# A minibinder on the helical face of a bacterial HPt domain

The surface this binder covers is built mostly from helices. It combines a nonpolar patch of leucine, isoleucine, alanine and glycine with many acidic side chains, an asparagine and a few basic residues. It belongs to a bacterial HPt domain-containing protein.

Target sequence: MPDEQEPVLNKQAALELCDDDEELFLEIVVAYLEDAIEHSRQLLFALEAGDAHEVEERAHALKGASANICAGPVREAALQLERAGRNKDLSQTPQLYKVFKKEFERLLEYLKSLPPPSEGG

Starting minibinder, 92 residues: SLARRILLAQLRDAKRIYYGGDNDDDDDDDSFFRMQFKLIRRQAKKTKSPKLEEIADKLEEAYEKVRKSKSKKAWKAFIEELEKYIKELEND

Computed backbone of the complex, before any changes:
């Protein structure tokens, strides 16, 4: 079914991690956006440099950050890149990165559509 | 306060690990706690709160001992620090 694409994140699970606190969830989204965009840029540089250790490090960070917001598709794509870096075998990473980039851009578009957290401070 | 709710989320997860004894997903657990410390520091900056900066410092210090040893003693100490600061933040 073309319109049953896997969701970019499991919103129910993400809210449960936040004790159903939507303000906390939105703060986590802001922190995710700041970290993940930079890690993704560094991941691309590492792939272009053929630096397997840096690929593992950047992909590991993206995997963990994506787990914190229950973003399964990005987490899985990051896991595959992490494994490639860990195994020092970058032969398949052009294809793995293509999948990651597609899922990451889809996630970013969704997250940027969310309202900003309150200015309570 | 948001800070108190952040600490409550940390306490819930720390107790799950301490009483459950299962730590098979320690990469994801470590990422969770590190994200939570980042959130506390963001809140400290938003509210210009030296108290929240100090809380973040003390909690990160206690968590580092957990990360290095992974002992029940270190987890218990971390949980006790969380409970202390959650109580201190009740009057926000």
């Amino acid at each position: 079914m073309p319109d049953e694409q896997e969701p970019v994140l499991n919103k129910q699970a993400a809210l449960e991690l936040c004790d159903d606190d939507e303000e906390l969830f939105l703060e986590i989204v802001v922190a995710y956006l700041e970290d993940a965009i930079e890690h993704s840029r560094q991941l691309l540089f590492a792939l272009e440099a053929g630096d397997a250790h840096e690929v593992e490090e950047r992909a590991h960070a993206l995997k963990g950050a994506s787990a914190n917001i229950c973003a399964g598709p990005v987490r899985e794509a990051a896991l595959q890149l992490e494994r490639a870096g860990r195994n020092k075998d970058l032969s398949q990473t052009p294809q793995l990165y293509k999948v990651f980039k597609k899922e990451f851009e889809r996630l970013l578009e969704y997250l940027k559509s969310l309202p900003p957290p309150s200015e309570g401070g | 306060s948001l800070a108190r709710r952040i600490l409550l989320a940390q306490l819930r997860d720390a107790k799950r690990i301490y009483y459950g004894g299962d730590n098979d997903d320690d990469d994801d657990d470590d990422s969770f706690f590190r994200m939570q410390f980042k959130l506390i520091r963001r809140q400290a900056k938003k509210t210009k709160s030296p108290k929240l900066e100090e809380i973040a410092d003390k909690l990160e210090e206690a968590y580092e001992k957990v990360r290095k040893s992974k002992s029940k003693k270190a987890w218990k100490a971390f949980i006790e620090e969380l409970e202390k600061y959650i109580k201190e933040l009740e009057n926000d």

The binder approaches with its first two helices. From helix 1, L2 rests against target L24 and E27, R5 pairs with target D21, and R12 hydrogen-bonds to the backbone of target E16 and L17. Early in helix 2, binder D27 and D28 form salt bridges with target K63 and R75 respectively, while binder S31 lies over target G64. Binder M35 and L39 cover the area around target A31 and I28, and binder K38, R42 and K46 meet the target's acidic D35, E34 and E27.

All structures and binding changes here are computed rather than measured, reflecting how a structure prediction model rates each variant's interface. Each candidate is built from, and compared with, the best design so far, called the template.

## R5->Y/A9->M/S31->L

Where R5->Y/A9->M/S31->L is made, the binder's predicted affinity falls steeply. The model cannot place this candidate reliably, so its contacts are unknown. Tyrosine removes the charge that paired with target D21, while methionine and leucine add bulk near target L17 and G64. Either lost pairing or crowding could be responsible, and the starting design remains the template.

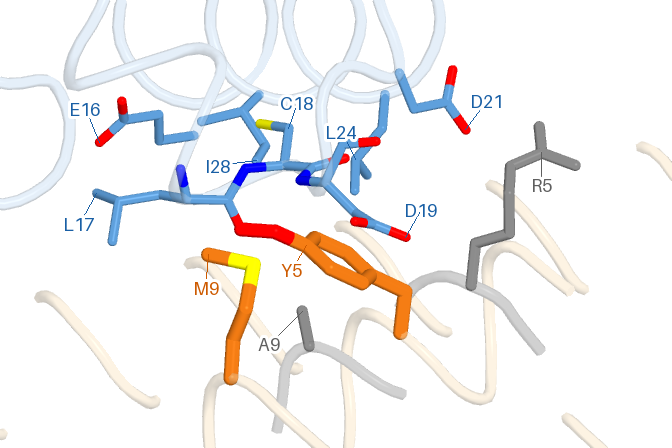
Binder replacements R5->Y/A9->M, with old side chains in gray, new ones in orange, and target residues including L17, D21 and L24 in blue. Dashes in these pictures mark polar contacts in a single prediction; only those that persist from model to model count as bonds in the text.

## R12->K

Modeling suggests that, upon R12->K, the binder retains about the same affinity. Lysine keeps the hydrogen bond to the backbone of target E16, gives up the contacts with target L17 and forms a salt bridge with target D19. Either long, positive side chain seems to suit this acidic corner. The template keeps arginine.

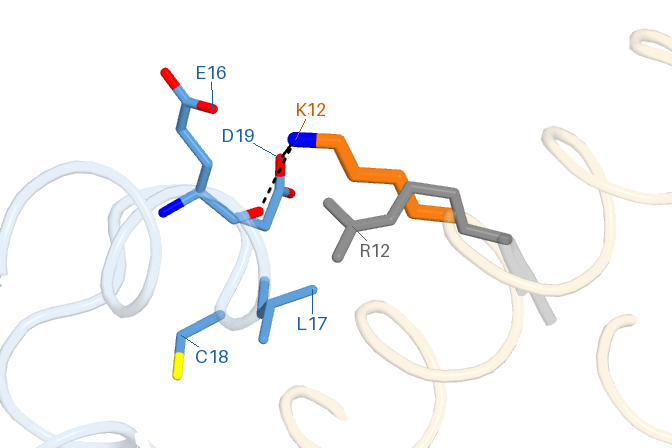
Binder R12->K beside target E16, L17, C18 and D19.

## Q36->H

For the binder in complex with the target, Q36->H is predicted to enhance affinity. In helix 2, both glutamine and histidine only graze target I28, and elsewhere binder R12 loses its hydrogen bond to the backbone of target L17. The contacts do not explain the gain. This candidate becomes the template.

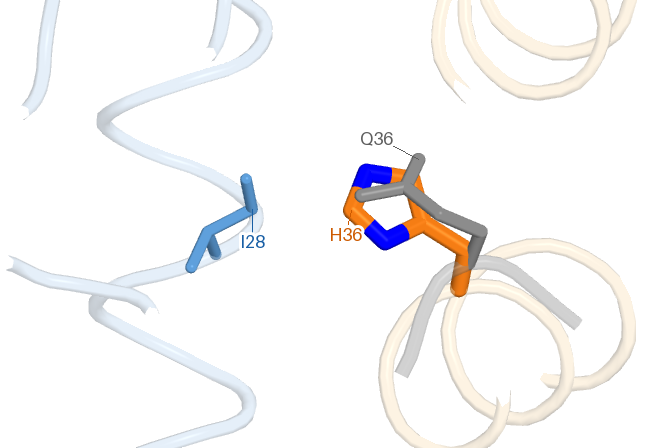
Binder Q36->H next to target I28.

## S31->A

With S31->A in place, binding is expected to stay level with the template. Like serine, alanine sits against target G64 and hydrogen-bonds to target N68 through its own backbone. That bond needs no hydroxyl, which may be why the serine oxygen is dispensable. The replacement is not carried forward.

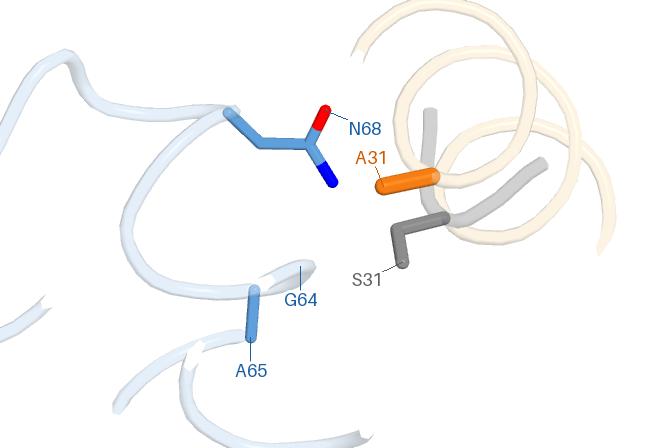
Binder S31->A with target G64, A65 and N68.

## D28->W/S31->H/K38->Y

The variant D28->W/S31->H/K38->Y gives a predicted loss of affinity. Tryptophan lies against target L17 and A67 and bonds to the latter's backbone. Histidine stays over target G64 and reaches the backbone of target H60, while tyrosine meets target A31 and hydrogen-bonds to target E34.

The salt bridges from binder D28 to target R75 and from binder K38 to target D35 are gone, however. The new contacts may not repay that loss, although no single replacement can be blamed. The template is unchanged.

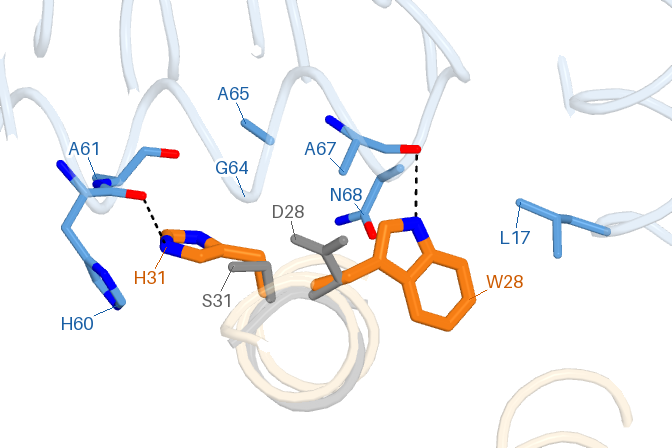
Binder D28->W/S31->H among target residues including L17, H60, G64 and A67.

## S31->D

The status of S31->D is one of diminished predicted affinity. Aspartate keeps both the contact with target G64 and the backbone bond to target N68, so the contacts offer no explanation. Plausibly, a carboxylate is costly here because it is partly shielded from water, gains no positive partner and adjoins the binder's own run of aspartates. Serine stays in the template.

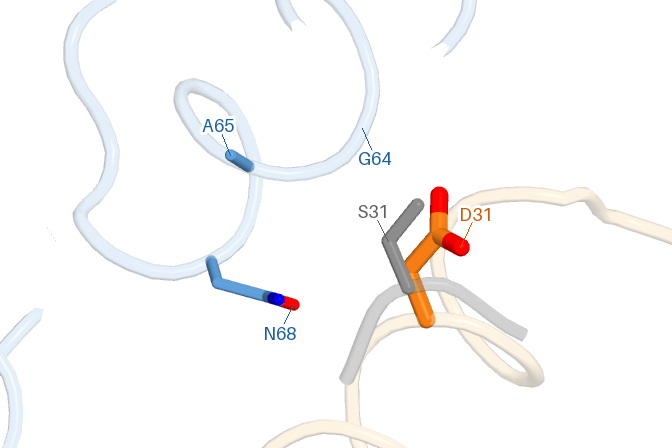
Binder S31->D facing target G64, A65 and N68.

## L2->K/H36->Q/T47->L

Where L2->K/H36->Q/T47->L is made, computed affinity drops sharply, and no dependable bound arrangement emerges. Lysine puts a charge where binder L2 lay against target L24 and E27. Glutamine undoes the earlier favorable replacement at position 36, and binder T47 had no lasting contact to lose. The reversion probably contributes, and losing a nonpolar contact in helix 1 may add to it. The candidate is set aside.

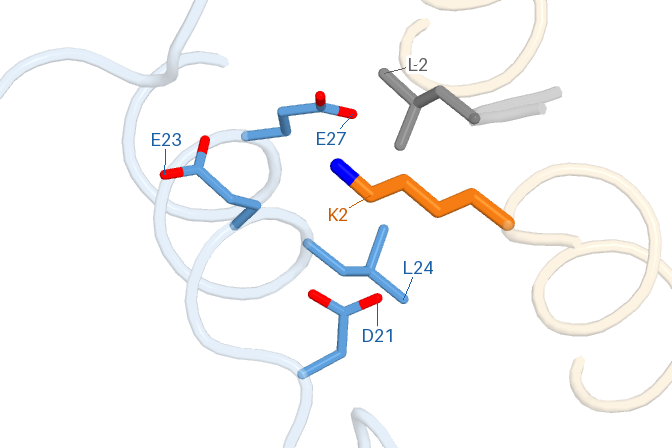
Binder L2->K near target D21, E23, L24 and E27.

## D27->Q

Modeling suggests that the binder holds its affinity upon D27->Q. The aspartate touches target H60 and pairs with target K63, but it also sits near the like charge of target E82. Glutamine makes no persistent contact. Attraction and repulsion may roughly cancel, leaving this salt bridge with little net value. The template retains D27.

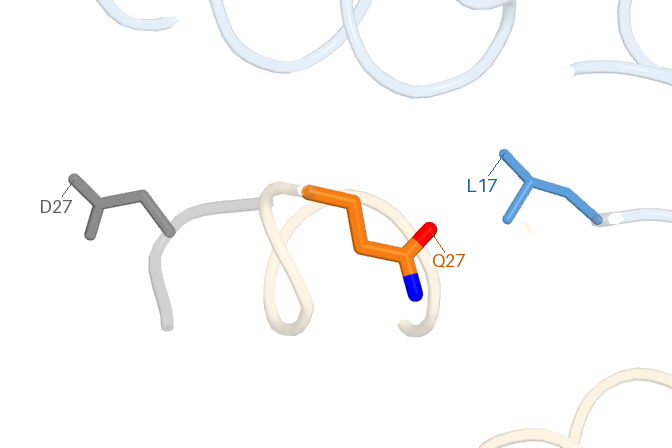
Binder D27->Q with target L17, the old binder superimposed on the new pose.

## R12->N/M35->I/K38->H

For the modeled complex, R12->N/M35->I/K38->H is a strongly affinity-reducing change. The binder's position becomes too uncertain to read contacts from. In the template, R12 engages target D19 and the backbone of target E16, M35 rests on target A31, and K38 pairs with target D35.

Asparagine and histidine are shorter and largely uncharged, and isoleucine branches close to the backbone where methionine is slender. Lost reach and charge are likely causes, though their shares are unknown. None of these replacements is kept.

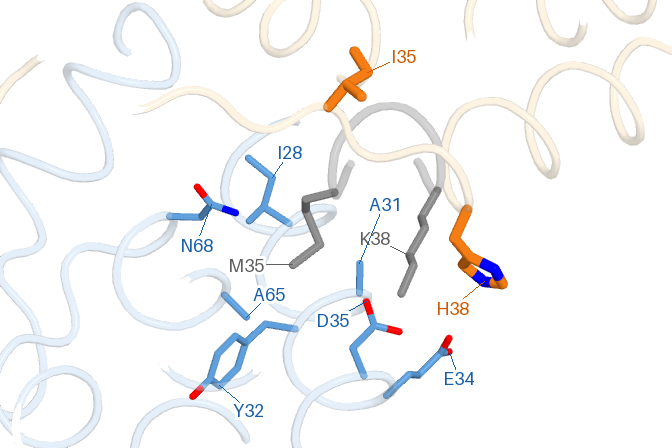
Binder M35->I/K38->H, overlaid on the earlier design's pose, near target residues including I28, A31, D35 and N68.

## A9->V

Once A9->V is introduced, binding is expected to increase greatly over the template. Alanine, in helix 1, only brushes target L24. Valine comes lightly against target L17, C18 and D19 as well, and binder R12 regains its hydrogen bond to the backbone of target L17.

The contacts are faint for so large an effect, but the added methyl groups may fill a shallow gap and help seat the helix. This candidate, carrying V9 and H36, becomes the template.

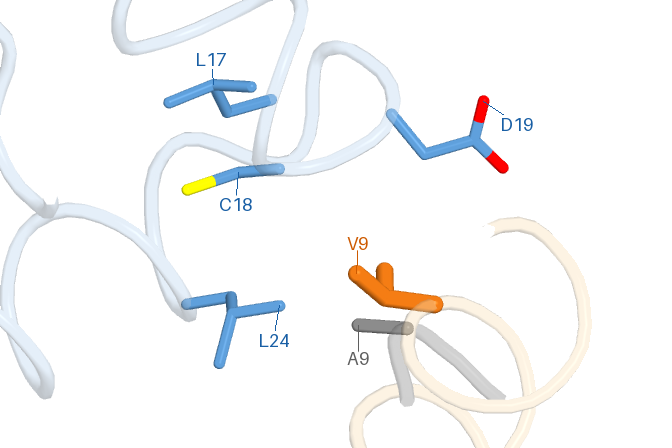
Binder A9->V amid target L17, C18, D19 and L24.

## F32->T/M35->N/L39->Y

The variant F32->T/M35->N/L39->Y brings a large predicted loss of affinity. Binder F32 lies against target L17 and bonds through its backbone to target N68, whereas threonine merely skims that asparagine. Binder N35 exchanges methionine's contact with target A31 for a hydrogen bond to the backbone of target G64. Tyrosine keeps leucine's contact with target I28 but leaves target E27 for A31 and N68, and binder K46 loses its salt bridge to target E27.

Together these replacements make the middle of helix 2 more polar, and new hydrogen bonds seem a poor substitute for nonpolar burial. The template stands.

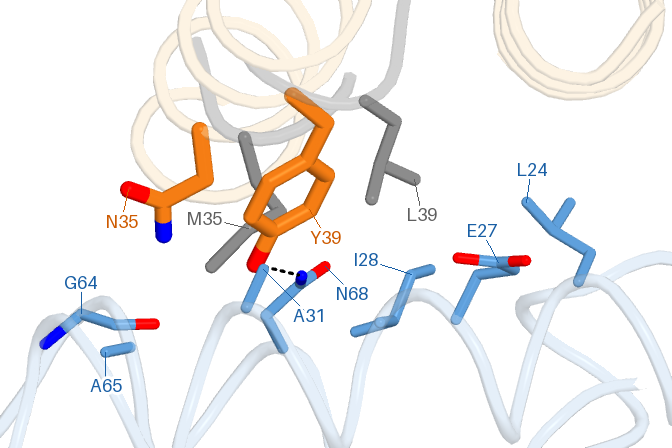
Binder M35->N/L39->Y against target residues including I28, A31, G64 and N68.

## K38->L/R42->N/L82->F

For K38->L/R42->N/L82->F, predicted affinity stands below that of the template. Leucine touches target A31 but cannot keep the salt bridge to target D35. Asparagine loses arginine's bridges to target E27 and E34 and its contact with target V30. Binder position 82, in helix 4, has no regular contact in either form.

Elsewhere, binder V9 and M35 gain packing against target L24 and A65 respectively, while binder F32 leaves target L17. Removing positive charge opposite an acidic helix is the likeliest reason for the decline, and the candidate is dropped.

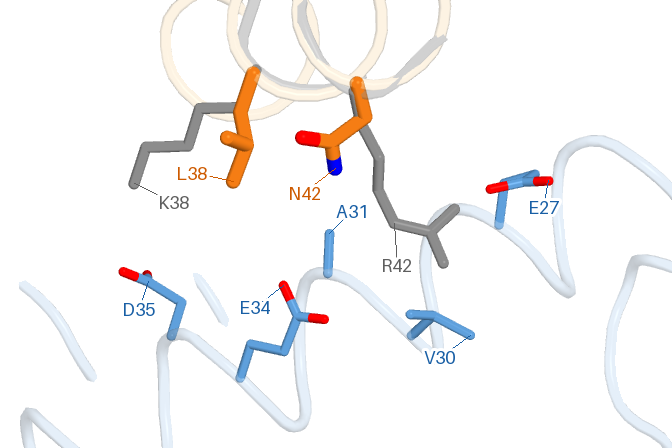
Binder K38->L/R42->N opposite target E27, V30, A31, E34 and D35.

## D22->S

Where D22->S is made, predicted affinity is preserved. This binder loop position makes no sustained contact as aspartate or serine, so its charge appears to matter little to recognition. The template keeps the aspartate.

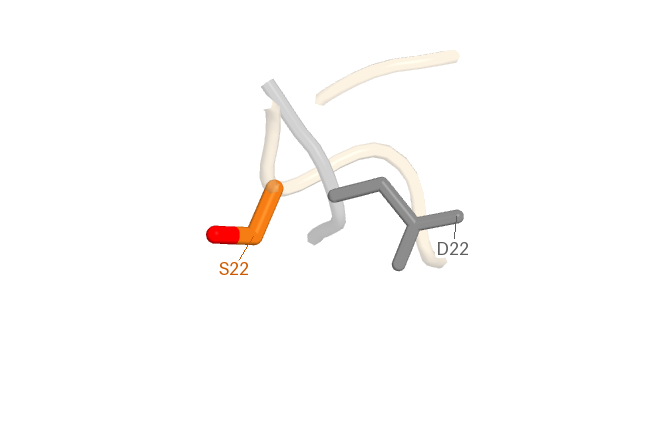
Binder D22->S, with no target residue near enough to be drawn.

## Q10->M/S31->A/Q43->R

Modeling suggests that, upon Q10->M/S31->A/Q43->R, the binder gains affinity. Position 10 in helix 1 has no settled contact before or after. Alanine gives up a hydrogen bond that serine makes in this template to the backbone of target G64, yet stays against that glycine and keeps its own backbone bond to target N68. Arginine reaches the backbone of target G120, near the chain's end, where glutamine had no steady partner.

Binder V9 also settles against target D19 and L24, and binder R12 against target D19, while binder F32 loses its contact with target L17. S31->A alone was neutral in an earlier template, which hints at a role for the other replacements without isolating either. All three enter the template.

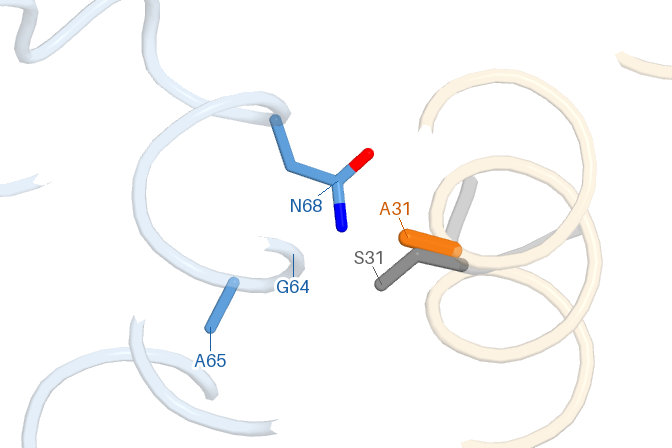
Binder S31->A alongside target G64, A65 and N68.

## F32->L

In the complex, F32->L is predicted to reduce affinity. The backbone hydrogen bond to target N68 gives way to a glancing contact, and binder V9 no longer presses on target D19. Leucine has the same backbone atoms, so the aromatic ring may help indirectly, by holding helix 2 in a position that allows the bond. Phenylalanine is retained.

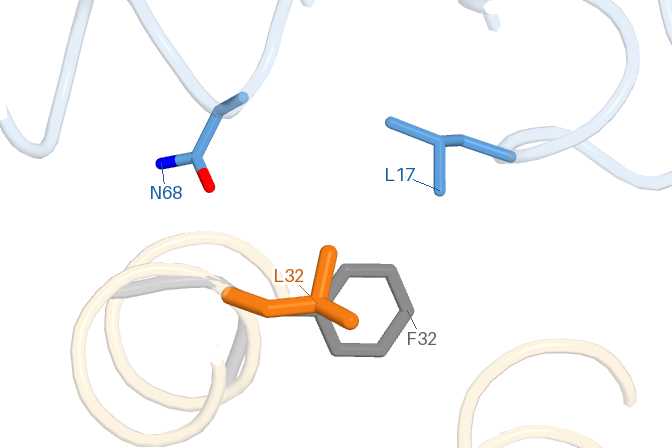
Binder F32->L with target L17 and N68.

## D28->H

Once D28->H is made, binding is expected to decrease relative to the template. Histidine leans on target A67 but loses the salt bridge to target R75. Binder D27 also loses its bridge to target K63 and binder M35 its contact with target N68, although binder R42 gains one with target V30. As in the tryptophan-bearing candidate, a ring near target A67 seems not to make up for the charge pair. The template keeps D28.

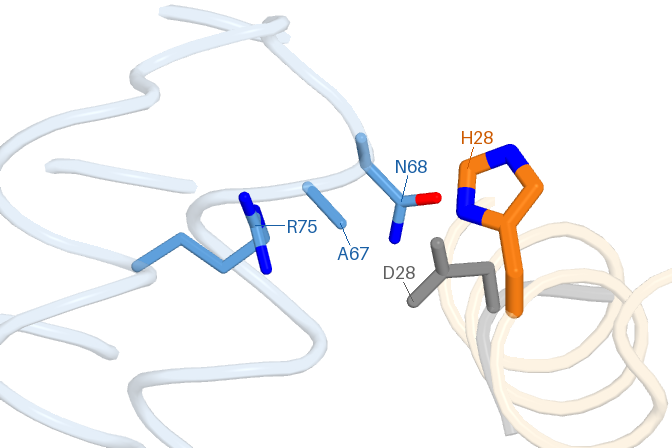
Binder D28->H near target A67, N68 and R75.

## The resulting design and the target's preferences

The best design overall carries A9->V/Q10->M/S31->A/Q36->H/Q43->R. Its interface is modeled with confidence, and its predicted binding is far better than that of the starting design.

Final sequence: SLARRILLVMLRDAKRIYYGGDNDDDDDDDAFFRMHFKLIRRRAKKTKSPKLEEIADKLEEAYEKVRKSKSKKAWKAFIEELEKYIKELEND

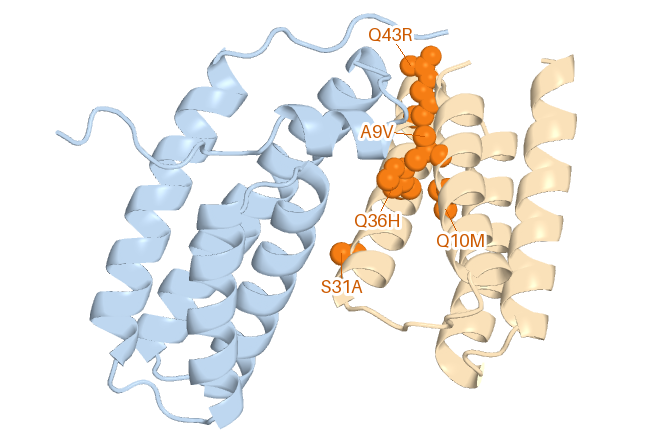
The whole final complex, with the target in pale blue, the binder in pale orange and side chains that differ from the start as orange spheres.

On binder helix 1, the predictions favor a compact, branched nonpolar residue at position 9, where valine fits against target C18, D19 and L24. Position 12 suits a long positive side chain, arginine or lysine, that reaches target D19 and the nearby backbone. Binder L2 and R5 appear worth keeping for target L24 and D21, though both were replaced only in combinations.

On helix 2, they favor aspartate at 28 opposite target R75, a small neutral residue at 31 over target G64, and phenylalanine at 32 beside target N68. Histidine is preferred to glutamine at 36 for reasons the contacts do not reveal. Combined replacements give less direct support to nonpolar residues at 35 and 39, positive ones at 38 and 42 facing target D35 and E34, and perhaps arginine at 43. Binder positions 22 and 27 each tolerate the neutral replacement tried.

The predictions argue against an acid at binder position 31, and more tentatively against bulk there or a polar middle in helix 2. They also disfavor trading the salt bridges of binder positions 28, 38 and 42 for neutral side chains, even ones that make new contacts.